# A nanobody on the helical face of a Saprospiraceae PH domain-containing protein

The nanobody covered a mostly helical surface of a PH domain-containing protein from a Saprospiraceae bacterium, where leucines and aromatic rings lay among glutamates and other polar residues.

Target sequence: MGDNLFPEYSEQFLEDADHEKKWLAIIQQRVEELLEKDPGLLFSHLYRLDVEESILQSILKNVSANQLPTAISEEIWKRQKARIMSRKNNPQGWILDSDF

Starting nanobody: QVQLVESGGGLVQPGGSLRLSCAASGSIFSLLRTGWYRQAPGEQRESVASMFPGMPPQYADSVKGRFTISRDNAKNTVALQMNSLKPEDTAVYYCHATRIENLTRNDYWGQGTQVTVSS

Predicted starting complex, target first:
């Protein structure tokens, strides 16, 4: 599945710090691999998640290389959380093609 | 290790066009960020255009609408199409790329190619 680069975060665990920590650890490892081996795949996915280019430029400029997976994973988490919150606030809504 | 080689600079009249090309010694698919910088005599080097793979390019305000950055995967090059050139575009243009390898950021620069816009 080309759209499932990262595991989905289940909304039932929203505000569950332990589950969030475990999910972030998985994402961090995947981002670390992609940064070296396939940055195109990583950044295309970030674009589809609506992570702003300006945020990514700031991260690249200001964050040390060994902390880039953490910083980028937090941006992925922010976008995942925003999508979960949007679905909860639209109970009449149709399934969005965000592939989650 | 990545080596970058620019070409396509030269002398052009105002309103003219030039296309710069940057050939990379390794696969450009492994590069995190590619771009073009320029430096006029007595000035600091400034970013002109850049792109992350899979994302739209970004441009300096002074060149928006006139310059276009692109990647050519078949030729393993990064290009800068410069249209409607002005005397203030006169500078040495440098190709730049960033790669992450073993959690280390490596920055690569070309030697530069001179662009002169003069009547």
């Amino acid at each position: 599945m080309g759209d499932n680069l990262f595991p989905e975060y289940s909304e039932q665990f929203l505000e569950d710090a332990d589950h969030e920590k475990k999910w972030l650890a998985i994402i961090q490892q995947r981002v670390e691999e992609l940064l070296e081996k396939d940055p195109g795949l990583l950044f295309s996915h970030l674009y589809r998640l609506d992570v702003e280019e300006s945020i990514l430029q700031s991260i690249l400029k200001n964050v040390s290389a060994n902390q880039l997976p953490t910083a980028i994973s937090e941006e992925i988490w922010k976008r995942q959380k925003a999508r979960i919150m949007s679905r909860k606030n639209n109970p009449q809504g149709w399934i969005l093609d965000s592939d989650f | 290790q990545v080596q970058l080689v620019e070409s396509g600079g030269g002398l052009v009249q105002p309103g003219g066009s030039l296309r710069l090309s940057c050939a990379a010694s390794g696969s450009i698919f492994s590069l995190l960020r590619t771009g073009w910088y320029r430096q006029a005599p007595g000035e600091q080097r400034e970013s002109v255009a850049s792109m992350f793979p899979g994302m739209p390019p970004q441009y300096a305000d002074s060149v928006k609408g006139r310059f276009t950055i692109s990647r050519d995967n078949a030729k393993n090059t990064v290009a800068l199409q410069m249209n409607s050139l002005k005397p203030e575009d006169t500078a040495v243009y440098y190709c730049h790329a960033t790669r992450i390898e073993n959690l280390t950021r490596n920055d690569y620069w070309g030697q530069g190619t001179q662009v002169t816009v003069s009547s």

All structures and binding outcomes here were predicted by computer, not measured. Residues are numbered sequentially along each chain, not by an antibody scheme.

In the starting model, the binder's CDR1 and CDR2 loops covered target Phe43, Leu56, Gln57 and Leu60, while CDR3 reached toward target Glu32, Leu35 and Glu36. Each design was made from, and compared with, the best one so far, called the parent.

## CDR3 beside target Glu32

L103W was predicted to bind far more weakly. Tryptophan lay against target Glu32, Asn66 and Pro69, as leucine had, but binder Met55 lost target Tyr47 and binder Ile100 lost target Leu35. The bulky indole may have shifted the binder without finding new partners.

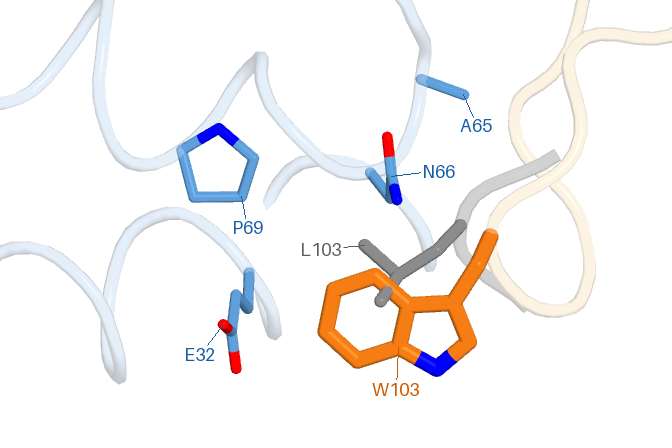
L103W beside target Glu32, Asn66 and Pro69, with the old side chain gray, the new one orange and target residues blue. These views use one predicted model apiece and draw its polar contacts as dashes; the discussion ignores those that don't recur across predictions.

## CDR1 around target Leu60

L32A was computed to be strongly unfavorable. Binder Leu32 had rested on target Phe43 and Leu60, and with alanine the complex could not be modelled reliably. A methyl group was probably too short to span these hydrophobic residues.

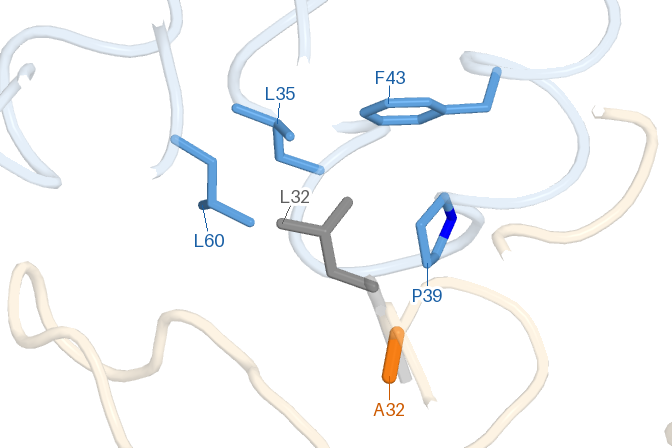
L32A, overlaid on the parent's pose, with target Leu35, Pro39, Phe43 and Leu60.

The R33L design was predicted to bind more tightly and became the parent. Arginine had hydrogen-bonded to target Gln57 and touched Leu60, whereas leucine packed against both. Hydrogen bonds from binder Gln58 to target Gln57 and from binder Arg105 to the backbone of target Val63 also disappeared, while binder Phe52 gained target Glu53. Nonpolar packing here apparently outweighed the lost bonds, perhaps because leucine carries no charge that must shed water.

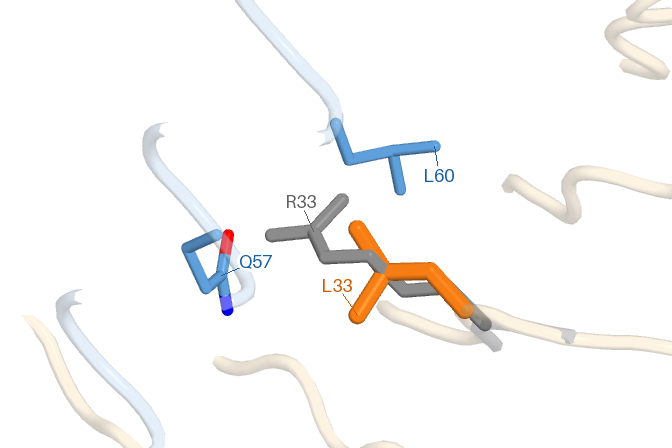
R33L with target Gln57 and Leu60.

## CDR3 along target Glu36 and Glu32

N102S left predicted binding essentially unchanged and was not kept. Both residues made a backbone hydrogen bond to target Glu36, an interaction that need not depend on the side chain.

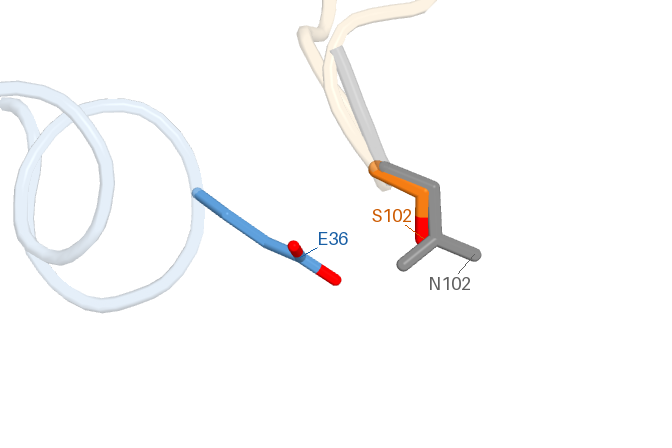
N102S next to target Glu36.

The double swap N102R/L103N was computed to be neutral, so the parent stayed. Binder Arg102 preserved the backbone bond to target Glu36 but formed no salt bridge. Binder Asn103 gave up target Pro69, stayed against Glu32 and Asn66, and added a hydrogen bond to Glu32. The effects of the two swaps could not be separated.

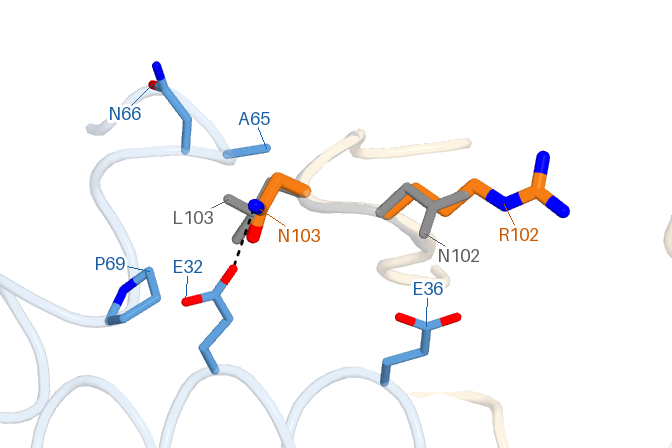
N102R/L103N among target Glu32, Glu36, Asn66 and Pro69.

## CDR2 between target Phe43 and Leu56

With M55F, the binder was predicted to bind more weakly. The ring retained methionine's contacts with target Phe43, Tyr47, Glu53 and Leu56 and also reached Leu46. However, binder Leu32 lost target Leu35, and binder Leu33 lost target Gln57 and Leu60. Making room for a rigid ring seemingly came at the expense of CDR1.

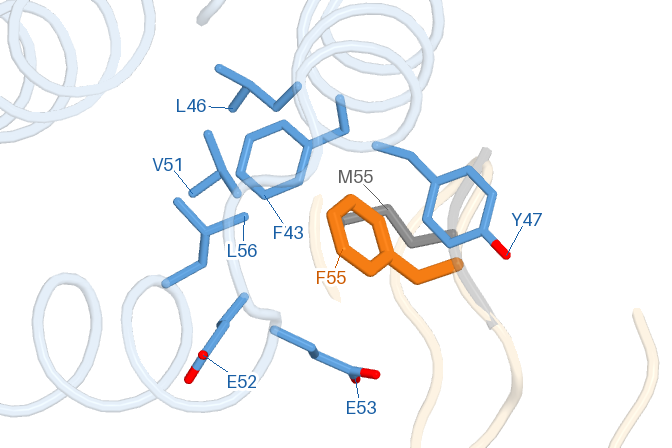
M55F with target Phe43, Leu46, Tyr47, Glu53 and Leu56.

## CDR3 from target Leu60 to Pro69

R105S was computed to be highly unfavorable. Arginine had lain against target Leu60 and hydrogen-bonded to its backbone, while serine only grazed Leu60 and Ala65. Binder Asn102 also lost its bond to target Glu36, and binder Leu32 its contact with target Leu35. The long hydrogen-bond donor probably helped hold CDR3 in place.

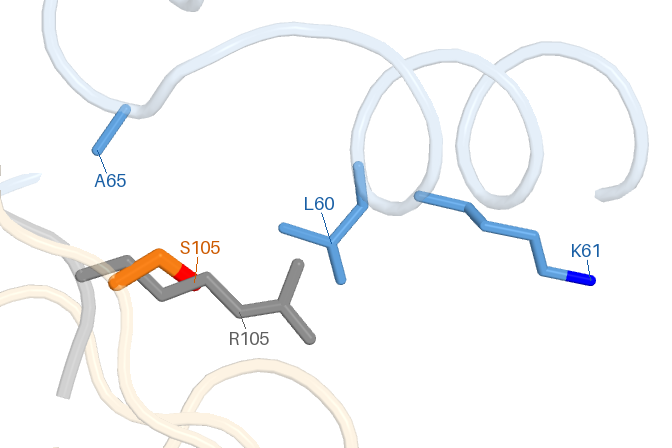
R105S near target Leu60, Lys61 and Ala65.

Much weaker binding was predicted for I100T. Isoleucine had packed against target Leu68, and the threonine design had no trustworthy bound arrangement. A shorter, more polar side chain may have failed to reach the hydrophobic surface.

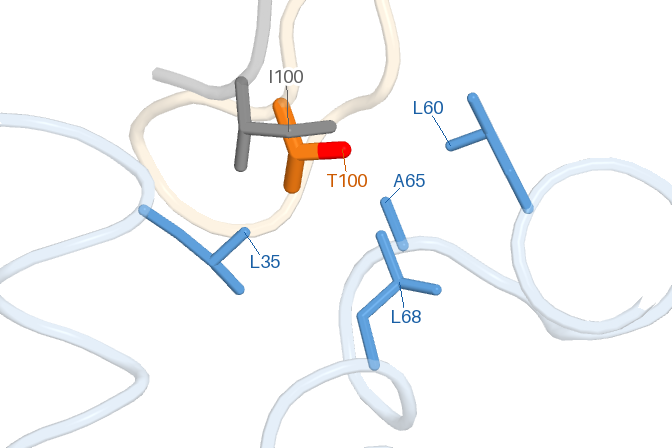
I100T, superimposed on the parent's pose, with target Leu35, Leu60, Ala65 and Leu68.

L103Y made little computed difference and was set aside. Tyrosine touched and hydrogen-bonded to target Glu32 but lacked leucine's contacts with Asn66 and Pro69, while binder Arg105 regained the backbone of target Val63. These changes may have cancelled out. An aromatic ring as such was evidently not the difficulty with tryptophan.

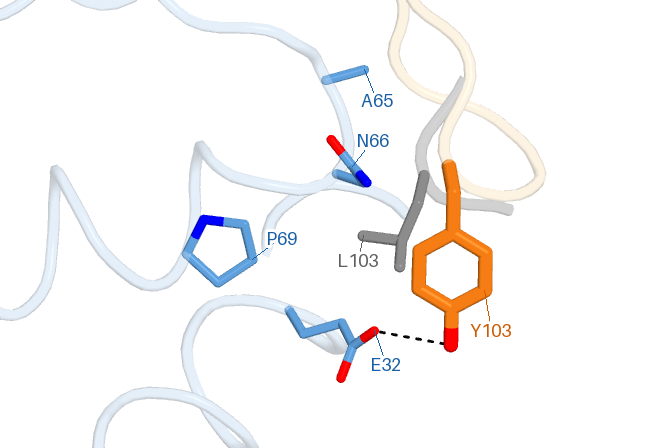
L103Y beside target Glu32, Asn66 and Pro69.

The I100K swap was computed to be strongly unfavorable in this parent. Where isoleucine had met target Leu68, lysine yielded no dependable model of the complex. A charge may have been hard to accommodate in this version of the interface, but there were no reliable contacts to confirm it.

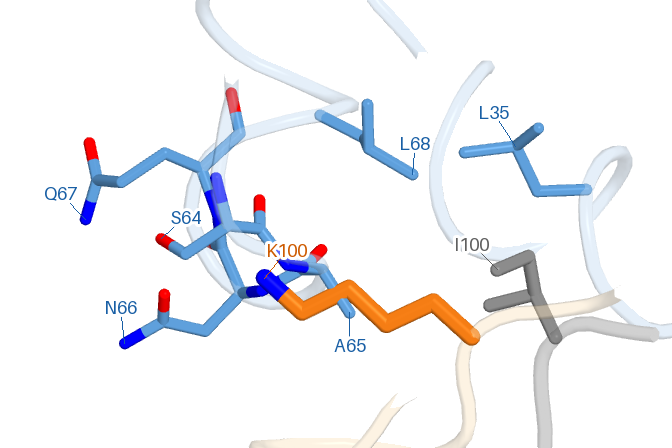
I100K, placed on the parent's pose, with target Leu35, Ala65 and Leu68.

## Around target Gln57 and Asn66

M55L was computed to be favorable and joined R33L in the parent. Methionine had touched target Phe43, Tyr47, Glu53 and Leu56, whereas leucine touched Leu56 and Gln57. Its neighbors also resettled: binder Phe52 gained target Lys61, binder Pro53 gained target Phe43, binder Leu32 exchanged target Leu35 and Leu60 for Pro39, and binder Leu33 left target Gln57. The benefit may have come from this reseating more than from leucine's own contacts.

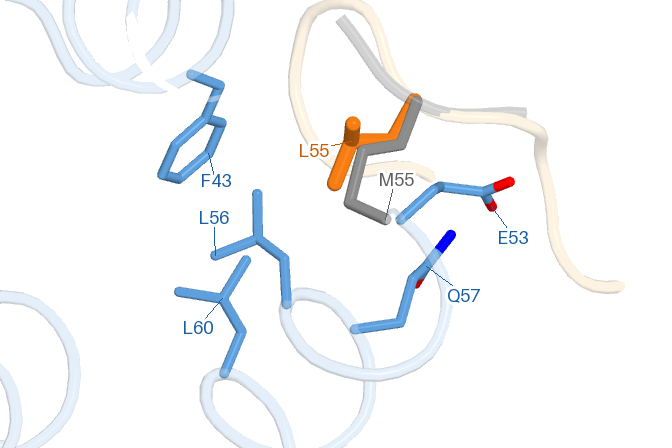
M55L, with the earlier binder laid onto the new pose, near target Phe43, Glu53, Leu56 and Gln57.

L103N alone was predicted to bind about as tightly as the parent and was not adopted. Leucine had contacted target Glu32, Asn66 and Pro69, with a main-chain hydrogen bond to Asn66. Asparagine stayed against Asn66 and hydrogen-bonded to Glu32. That bond may have offset the lost contacts, which included binder Phe52 on target Lys61 and binder Ile100 on target Leu35.

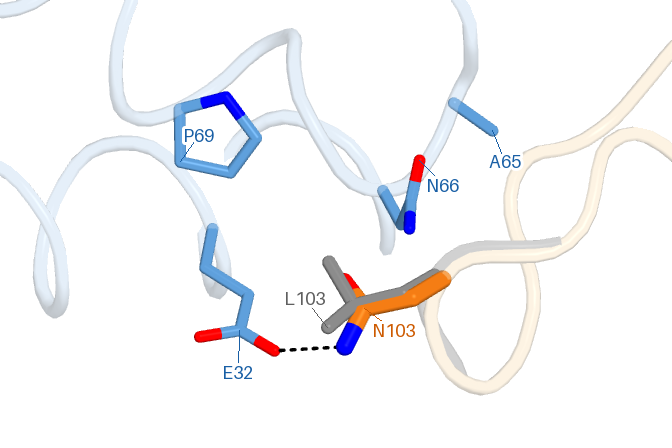
L103N with target Glu32, Asn66 and Pro69.

## The helix bearing target Glu53

F29S/P56T was predicted to bind more tightly, and both swaps were carried forward. At binder position 29, either residue merely brushed target Lys37, Asp38 and Pro39. Binder Pro56 had leaned on target Glu53 and made a backbone hydrogen bond to Gln57. Threonine kept that bond and engaged Glu53 through both backbone and side chain, and binder Leu55 gained contact with the same glutamate. Threonine offers an amide hydrogen and a hydroxyl that proline lacks, a plausible advantage beside a carboxylate, although neither swap was tested alone.

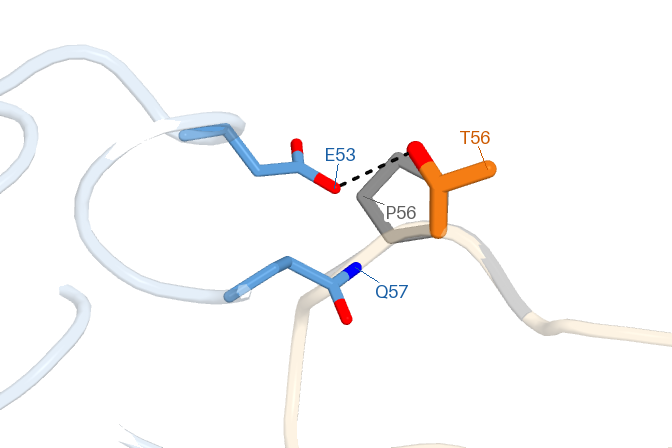
P56T with target Glu53 and Gln57.

For L55R, the computed effect was very unfavorable. Leucine had nestled among target Phe43, Glu53, Leu56 and Gln57. Arginine formed a salt bridge with Glu53 and bonded to the Phe43 backbone, but left Leu56 and Gln57, and binder Thr56 lost its side-chain bond to target Glu53. The new charge probably competed with threonine while sacrificing nonpolar packing.

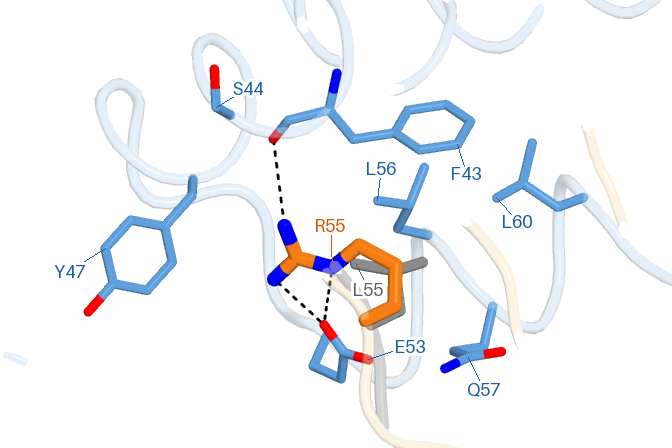
L55R among target Phe43, Glu53, Leu56 and Gln57.

The reversal L55M was computed to be roughly neutral, and leucine stayed. Methionine covered the same target residues plus Leu60. Binder Phe52 gained target Gln57, while binder Pro53 lost target Pro39. Leucine's earlier advantage thus appeared to depend on the surrounding sequence.

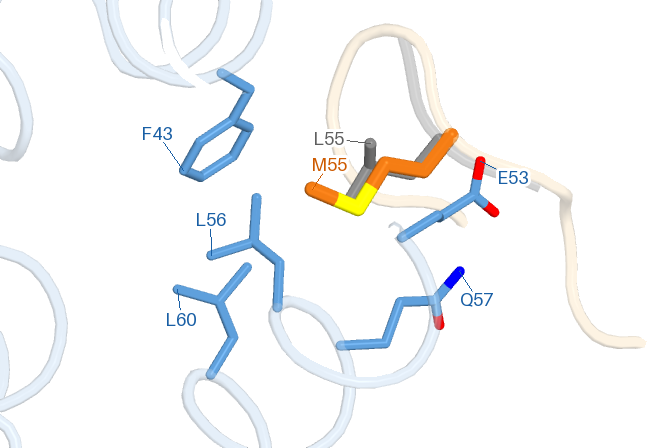
L55M with target Phe43, Glu53, Leu56, Gln57 and Leu60.

## CDR3 over target Leu35

I100K, made in the current parent, left predicted binding about the same and was not retained. Isoleucine had touched target Leu35. Lysine lay along Leu35, Ala65 and Leu68, formed a salt bridge with target Glu32 and bonded to the Ala65 backbone, while binder Leu103 lost target Glu32 and Pro69. Lysine's methylenes apparently supplied packing while its charge found partners. Since the same swap had been strongly unfavorable before M55L and F29S/P56T, its cost depended on the parent.

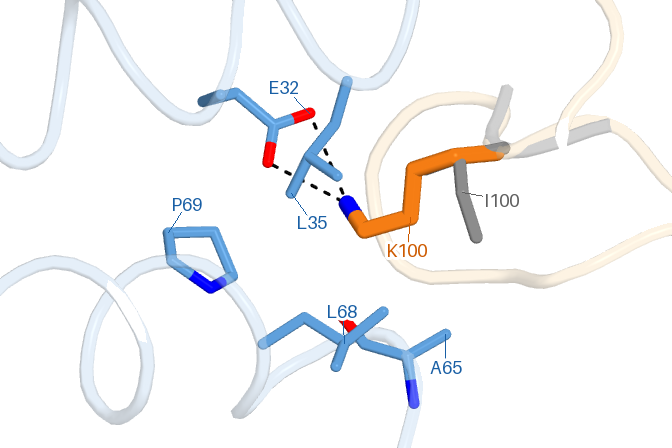
I100K with target Glu32, Leu35, Ala65 and Leu68.

## The interface as a whole

The best design carried F29S/R33L/M55L/P56T. It was predicted to bind far more tightly than the starting nanobody, with a confidently modelled interface.

Final nanobody: QVQLVESGGGLVQPGGSLRLSCAASGSISSLLLTGWYRQAPGEQRESVASMFPGLTPQYADSVKGRFTISRDNAKNTVALQMNSLKPEDTAVYYCHATRIENLTRNDYWGQGTQVTVSS

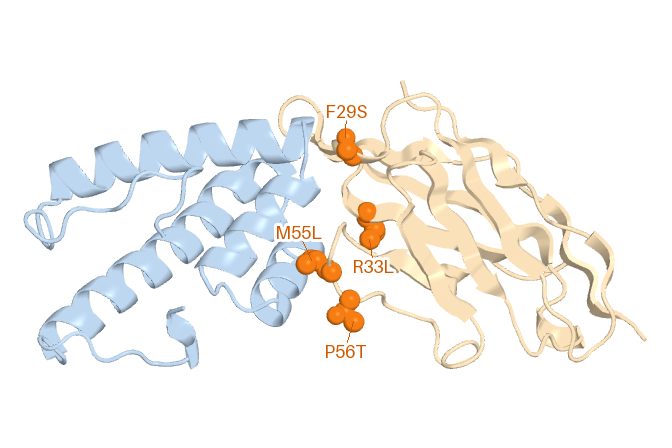
The final complex, with the target pale blue, the binder pale orange and side chains that differ from the start as orange spheres.

The predictions favored a nonpolar cover for target Pro39, Phe43, Leu56 and Leu60, supplied by binder Leu32, Phe52, Pro53 and leucine or methionine at 55. Leucine was preferred to arginine at binder position 33, although it was not among the final contacts. Around this cover they favored hydrogen-bond donors: binder Thr56, introduced alongside Ser29, facing target Glu53, and binder Arg105 reaching the backbone of target Leu60 and Val63.

In CDR3, position 100 suited a side chain able to pack against the target's leucines, with isoleucine dependable and lysine tolerated only in the later parent. Positions 102 and 103 accepted several substitutes without gain. The predictions disfavored shortening binder residues 32, 100 or 105, placing tryptophan at 103, and putting phenylalanine or arginine at 55, where new local contacts came with losses elsewhere.